An arginine on one of the target's strands stands out at this site, offering both a charged tip for salt bridges and a long stem for nonpolar packing. The target is a 16S rRNA (guanine(966)-N(2))-methyltransferase from a hydrothermal vent metagenome, and the binder is a 90-residue minibinder. Every structure and binding outcome here comes from computational prediction rather than measurement.

Target sequence: MRVVGGRVRGRRLTPFKASGIRPTSDQVREAIFNVLNQGYAGAAVLDIFAGTGAMGIEALSRGASSATFVDNSRGAVAVIKKNLTLCGFEEEGRILNKDALEALACFKAARAAPAARAARFDLIFIDAPYNKTALTEETLRLAAGSGLLGSEGRIVCEVSKKNPIESLPEGLTIIKEKTYGDTLIYFIEAEK

Starting binder: SAKDLLAFIKSLDIDDKEFKKNVIKVIEEFVKSKNPDKDKFAEKLWDVMKKYLKKKGFKGDLNFVKESIKKYIKKEDYFWLMVQLYMYIQ

The two are predicted to dock like this:
Amino acid sequence: MRVVGGRVRGRRLTPFKASGIRPTSDQVREAIFNVLNQGYAGAAVLDIFAGTGAMGIEALSRGASSATFVDNSRGAVAVIKKNLTLCGFEEEGRILNKDALEALACFKAARAAPAARAARFDLIFIDAPYNKTALTEETLRLAAGSGLLGSEGRIVCEVSKKNPIESLPEGLTIIKEKTYGDTLIYFIEAEK
Amino acid sequence: SAKDLLAFIKSLDIDDKEFKKNVIKVIEEFVKSKNPDKDKFAEKLWDVMKKYLKKKGFKGDLNFVKESIKKYIKKEDYFWLMVQLYMYIQ
């Protein structure tokens, strides 16, 4: 697994859940960022269910200003920290060892503070476990709510082709779908 | 700002009243200081947080939490400090 583009292109990332190495490949990640087409420059990024942090780190390499990584696994958090260090992104990266829904609730609560209204994300990656469609849909709903997604913000949501999104939360529009093997990627924006 | 952090913490319904009082005291001291010392603030805030996390049986990486608090105070990134504190306080 490698950073595909940007200023640390070719940098190897430490794997998480190890050995079996599976489909969310360097090629799929490259294809996703080609669709985003420079929409990540200067972006505040949120990587939910971050795993190795590959998506958020790719965004940082390509010019995102910051990336926040959320994963409830201590193993994943350790790997993300290591990968941020390997890429030299310690200052741009933030790691939360927290359940995704709880983290989104924390962001909402923190935004209640007067100084926090500016805190929002321009690019959100969601890659919940494939067999948990309800979790994916609830994560989308919370990410869209509470002003967390900027008006020009985008969500990239990865699911299994076998478990597509059944209902899109209010206020969101799918602008593109892409299929890569058994993986379905939704590109989502806020309704105008 | 550190004042916004103080207001945020005061607004939380925290079960451990002694912990809440101690956190508020540390933040108030920093906010009211004529010559604020960010390193001292980080140390005192970590001391209070460490005792609380150990009391609750926190199984995570204490050193990671410590370094995050220090990082956000150094950068004056009080939104992310609020998020960090809220997350560990619950």

The arginine is the target's R94. Each round tests a mutation against the incumbent, the best design so far.

Round 1 changes D to E at position 4, in the binder's first helix, where D4 rests against the target's A115. The variant is predicted to keep its affinity. E4 still meets A115, while the binder's M87 loses contact with the target's C106. An alanine offers no charge for the longer acid to reach, and the mutation is set aside.

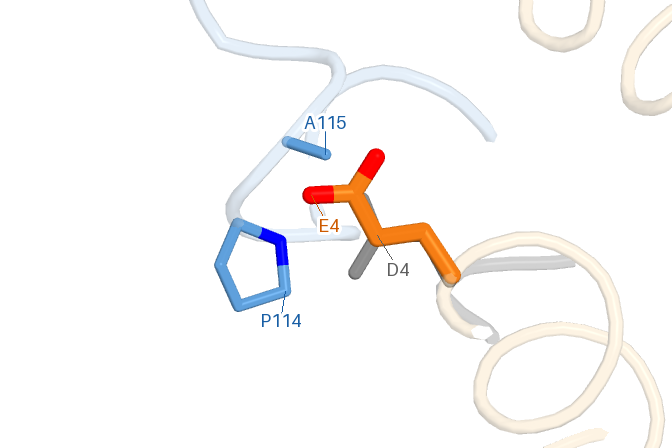
D to E at position 4 beside the target's P114 and A115, with the old side chain gray, the new one orange and target residues blue. In every panel, a dashed line is a polar contact in that particular model; the description keeps to bonds found in a majority of the models.

Round 2 changes M to I at position 87, in helix 5. M87 lies against the target's L96, K98 and C106 and makes a backbone hydrogen bond to K98. The modelled complex is likely no different from the incumbent's. I87 preserves all of this, suggesting that either nonpolar side chain serves. M87 stays.

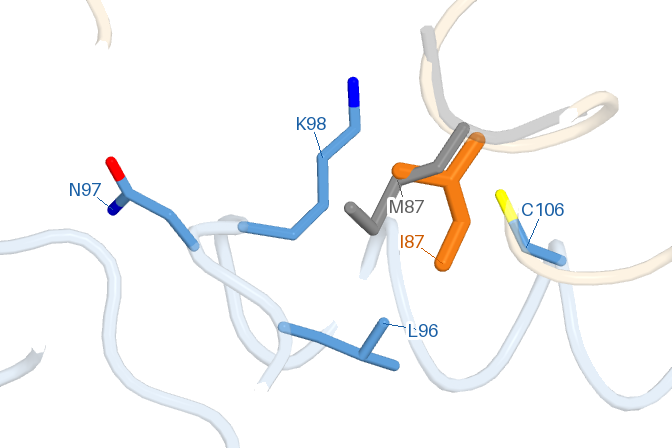
M to I at position 87, with the target's L96, N97, K98 and C106.

Round 3 changes K to R at position 74, in helix 4, where the lysine has no lasting contact with the target. Introducing arginine increases the predicted affinity. The binder's new R74 forms a salt bridge with the target's E91, probably because its longer reach and broad guanidinium group engage the carboxylate more readily. This design becomes the incumbent.

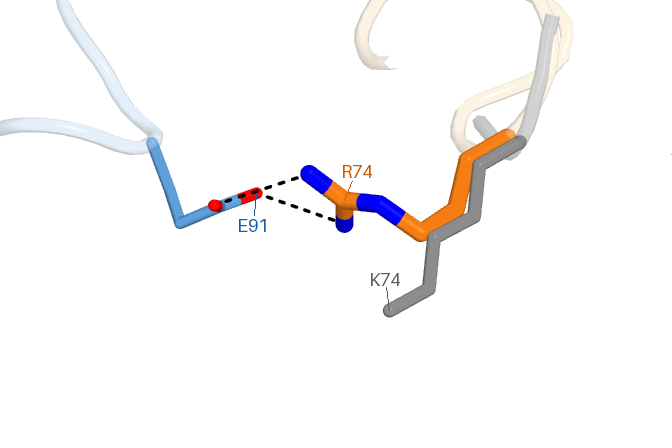
K to R at position 74, with the target's E91.

Round 4 changes Y to F at position 72, in helix 4, where Y72 leans on the target's R94. The computed binding call is unchanged. F72 keeps that contact, and the binder's W80 picks up the target's L96. The hydroxyl appears dispensable, but removing it brings no gain, so Y72 stays.

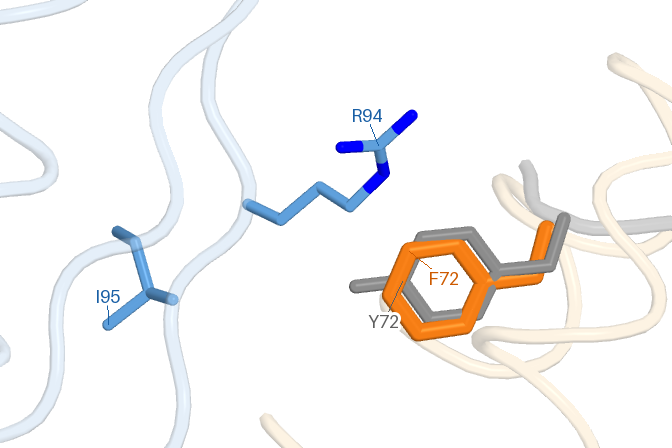
Y to F at position 72, with the target's R94 and I95.

Round 5 changes F to V at position 79, in helix 5. F79 nestles among the target's A110, R111, A116 and A119. Put simply, the binder is expected to stick about as well as before. V79 touches the target's A118 instead, and the target's A113 trades contact with the binder's M82 for its F8. The contacts do not explain why losing the ring costs so little. The incumbent stands.

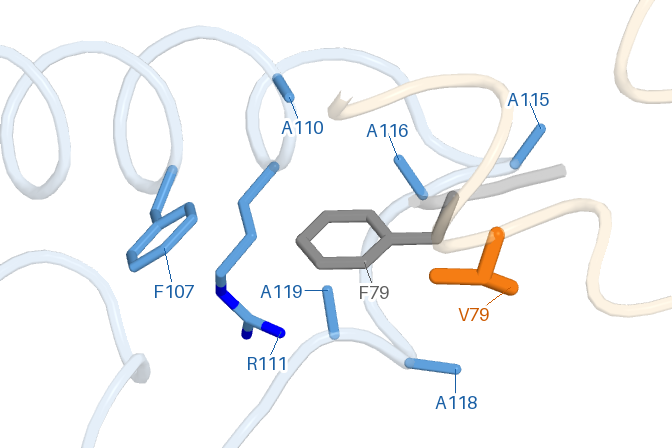
F to V at position 79, with the target's F107, A110, R111, A115, A116, A118 and A119.

Round 6 changes Y to M at position 72, replacing the ring that meets the target's R94. This variant keeps its predicted affinity. M72 only grazes R94, and the binder's M82 slips off the target's A113. Close packing at position 72 seems to matter little, and the mutation is not kept.

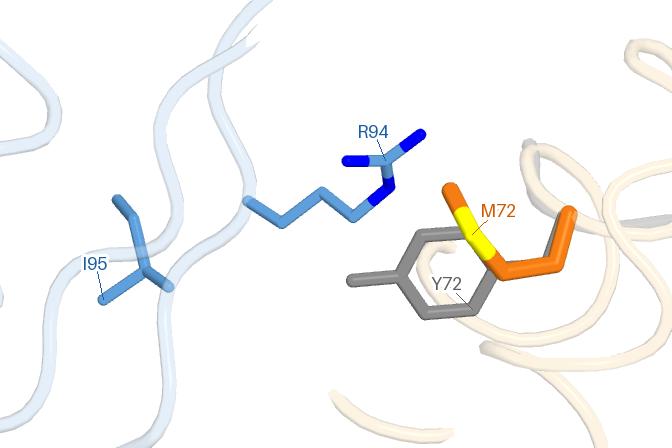
Y to M at position 72, with the target's R94 and I95.

Round 7 changes V to F at position 83, in helix 5, where V83 sits against the target's F107. The modelled complex is likely looser than the incumbent's. No reliable pose emerges, so the new contacts are unknown. A ring may be too bulky for the space valine fills, and V83 stays.

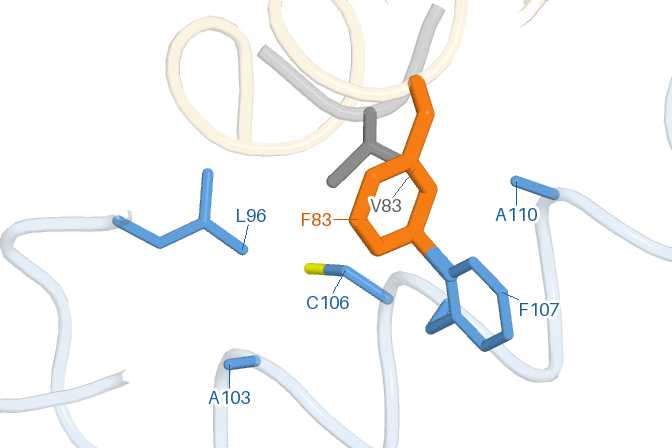
V to F at position 83, with the target's L96, A103, C106, F107 and A110.

Round 8 changes F to L at position 79, removing the ring from among the target's A110, R111, A116 and A119. Introducing leucine decreases the predicted affinity. L79 holds only A119, and the target's A113 again passes from the binder's M82 to its F8. Lost packing may contribute, but valine gives up those contacts without a penalty, so the explanation is incomplete. F79 stays.

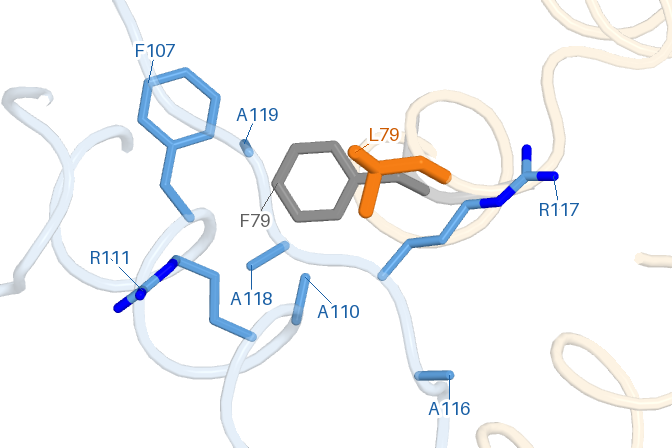
F to L at position 79, with the target's F107, A110, R111, A116, R117, A118 and A119.

Round 9 changes V to W at position 83, again at the contact with the target's F107. The computed binding call is far weaker, and the mutation is dropped. The pose is again too uncertain to read. The penalty grows from phenylalanine to tryptophan, consistent with limited room here.

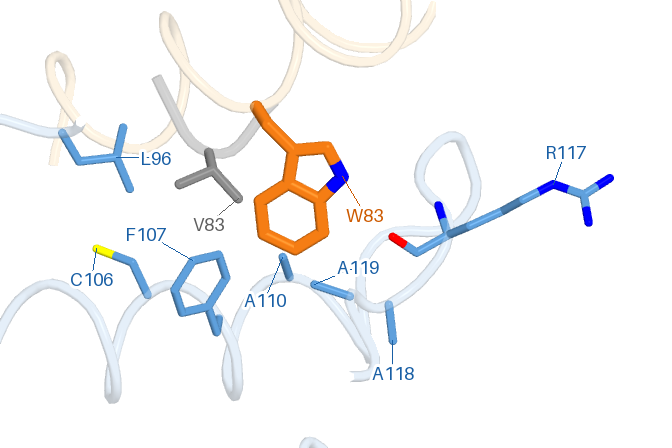
V to W at position 83, with the target's L96, C106, F107, A110, R117, A118 and A119.

Round 10 changes Y to L at position 72, next to the target's R94. Put simply, the binder is expected to hold on much as before. L72 just brushes R94, while the binder's Q84 gains contact with the target's L96. As with methionine, looser packing here seems to cost nothing, and the incumbent stands.

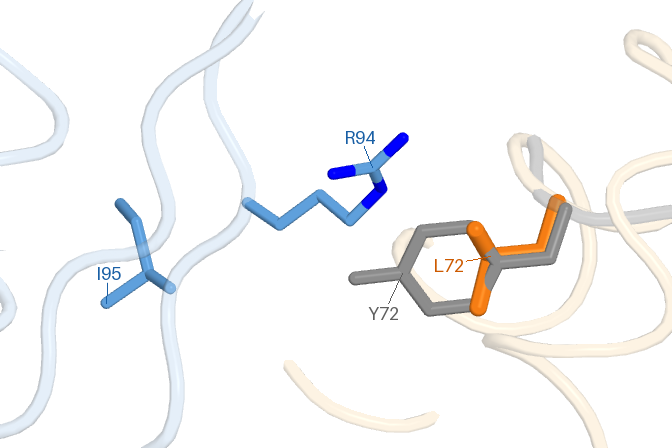
Y to L at position 72, with the target's R94 and I95.

Round 11 changes W to F at position 80, in helix 5. W80 lies against the target's T68, R94, F107 and F121. The variant gains predicted affinity. F80 keeps T68, R94 and F107 and exchanges F121 for L96, although the binder's M87 loses its backbone hydrogen bond to the target's K98. The smaller ring may settle more comfortably against the strands. The new incumbent carries both R74 and F80.

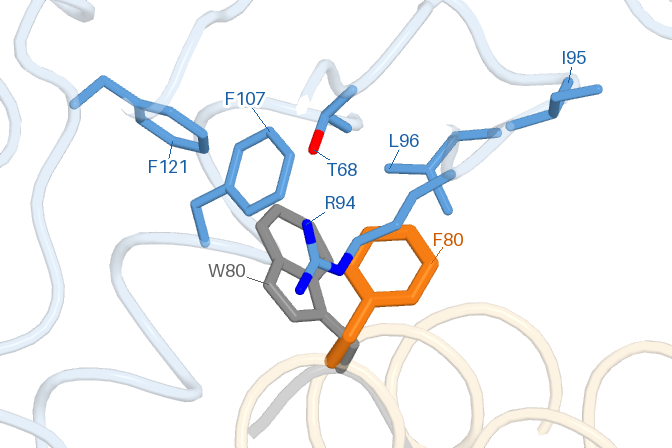
W to F at position 80, with the target's T68, R94, I95, L96, F107 and F121.

Round 12 changes M to F at position 82, in helix 5, where M82 now only skims the target's A110 and A113. The modelled complex is likely looser than the incumbent's. F82 presses against both alanines and A116 as well, so added contact does not account for the result. The rigid ring may fit awkwardly, and M82 stays.

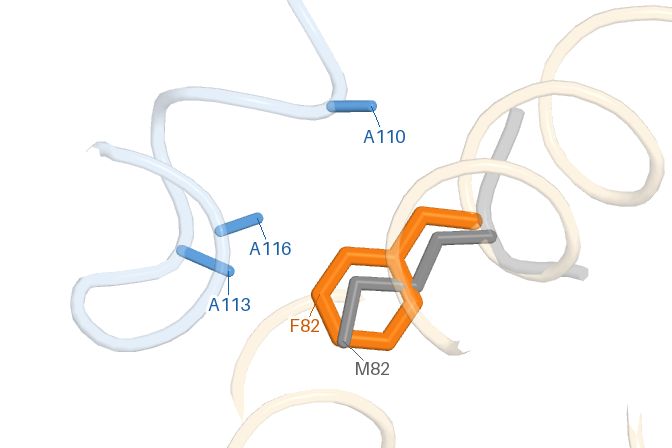
M to F at position 82, with the target's A110, A113 and A116.

Round 13 changes F to N at position 79, whose ring now touches the target's F107, A110, R111, A116 and A119. Introducing asparagine decreases the predicted affinity. N79 makes only glancing contact with the target's R117. The binder's F8 shifts from the target's A109 to A113, and its K71 stops packing against the target's E91. A polar amide probably suits this largely nonpolar patch poorly, and F79 stays.

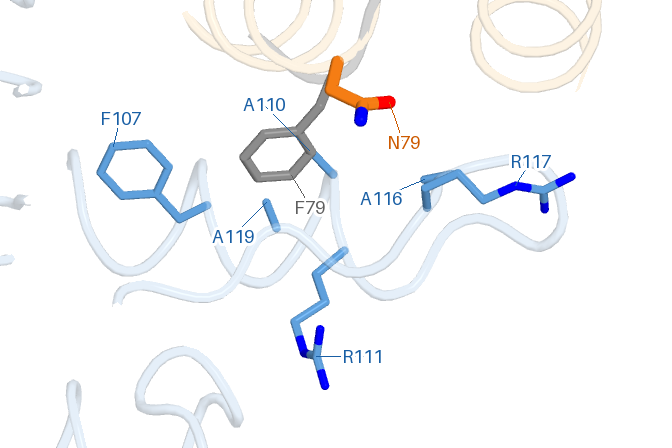
F to N at position 79, with the target's F107, A110, R111, A116, R117 and A119.

Round 14 changes K to N at position 71, in helix 4. K71 hydrogen bonds to the backbone of the target's E90 and G93 and lies along E91. The computed binding call is weaker. N71 finds no stable partner, probably because it is too short to reach those backbone carbonyls. K71 stays.

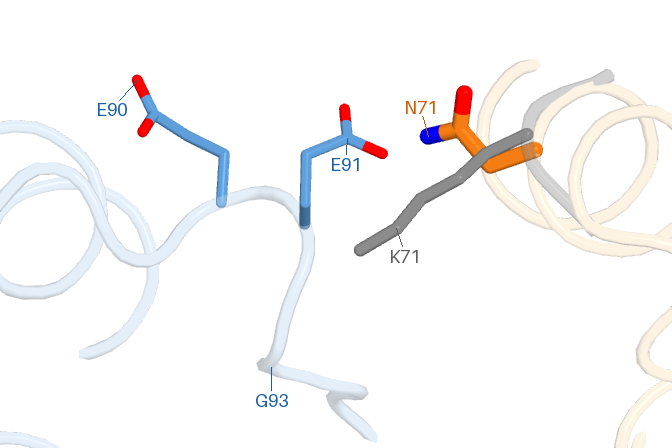
K to N at position 71, with the target's E90, E91 and G93.

Round 15 changes Y to H at position 72, where the tyrosine still rests on the target's R94. Put simply, the binder is expected to stick more tightly. H72 only lightly touches the target's G93 and R94, and the binder's F80 loses the target's T68 and F107, so the contacts do not explain the gain. A small polar ring may suit these charged surroundings better than the nonpolar replacements, though those were tested before F80 arrived. H72 joins the incumbent.

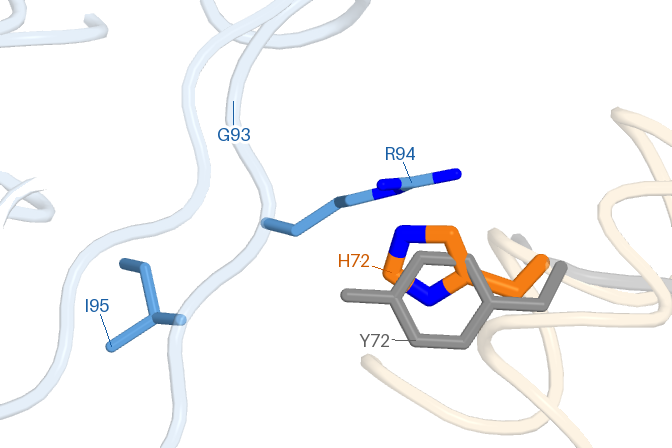
Y to H at position 72, with the target's G93, R94 and I95.

Round 16 changes F to Q at position 8, in helix 1, where F8 covers the target's A109 and A110. The variant loses a great deal of predicted affinity. Q8 hydrogen bonds to the backbone of A110 and touches A113. The binder's F80 trades the target's L96 for F107 and F121, and its Y86 gains A110. These additions apparently cannot replace a hydrophobic ring over the alanines, and F8 stays.

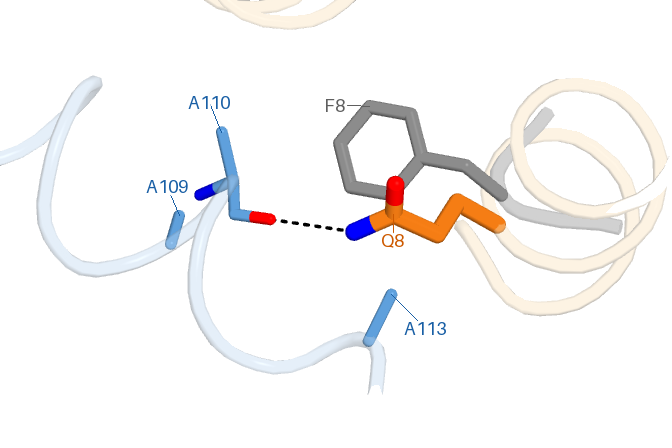
F to Q at position 8, with the target's A109, A110 and A113.

The best design carries K to R at position 74, W to F at position 80 and Y to H at position 72. It is predicted to bind far better than the start, with a confidently modelled interface.

Final binder: SAKDLLAFIKSLDIDDKEFKKNVIKVIEEFVKSKNPDKDKFAEKLWDVMKKYLKKKGFKGDLNFVKESIKKHIRKEDYFFLMVQLYMYIQ

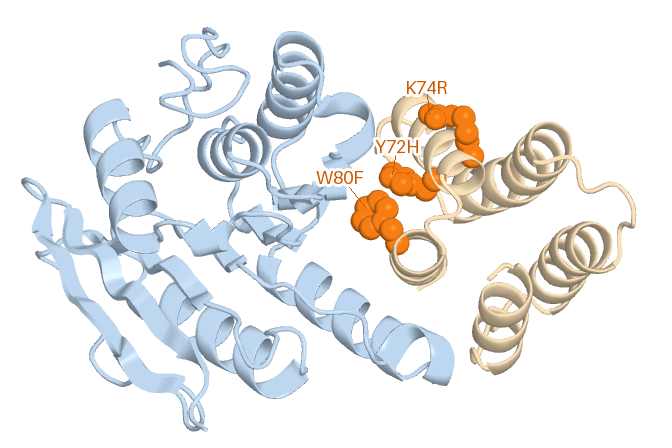
The final complex, with the target pale blue, the binder pale orange and side chains that differ from the start as orange spheres.

The predictions favor a binder that pairs nonpolar packing with long, positively charged side chains. Over the target's alanine-rich stretch, they favor phenylalanine at binder positions 8 and 79, although valine is tolerated at 79. Against the target's C106 and F107, they favor a small valine at 83. Position 80 does better with phenylalanine than tryptophan beside the target's R94 and L96, and position 87 accepts methionine or isoleucine.

Around the target's E90, E91 and G93, the predictions favor lysine at binder position 71, arginine at 74 and, for less clear reasons, histidine at 72. The binder's F64, K75, D77 and Y86 also contact the target, D77 through a salt bridge to R94, but remain untested. The changes to avoid are aromatic bulk at 82 or 83, glutamine at 8, leucine or asparagine at 79, and a short side chain such as asparagine at 71.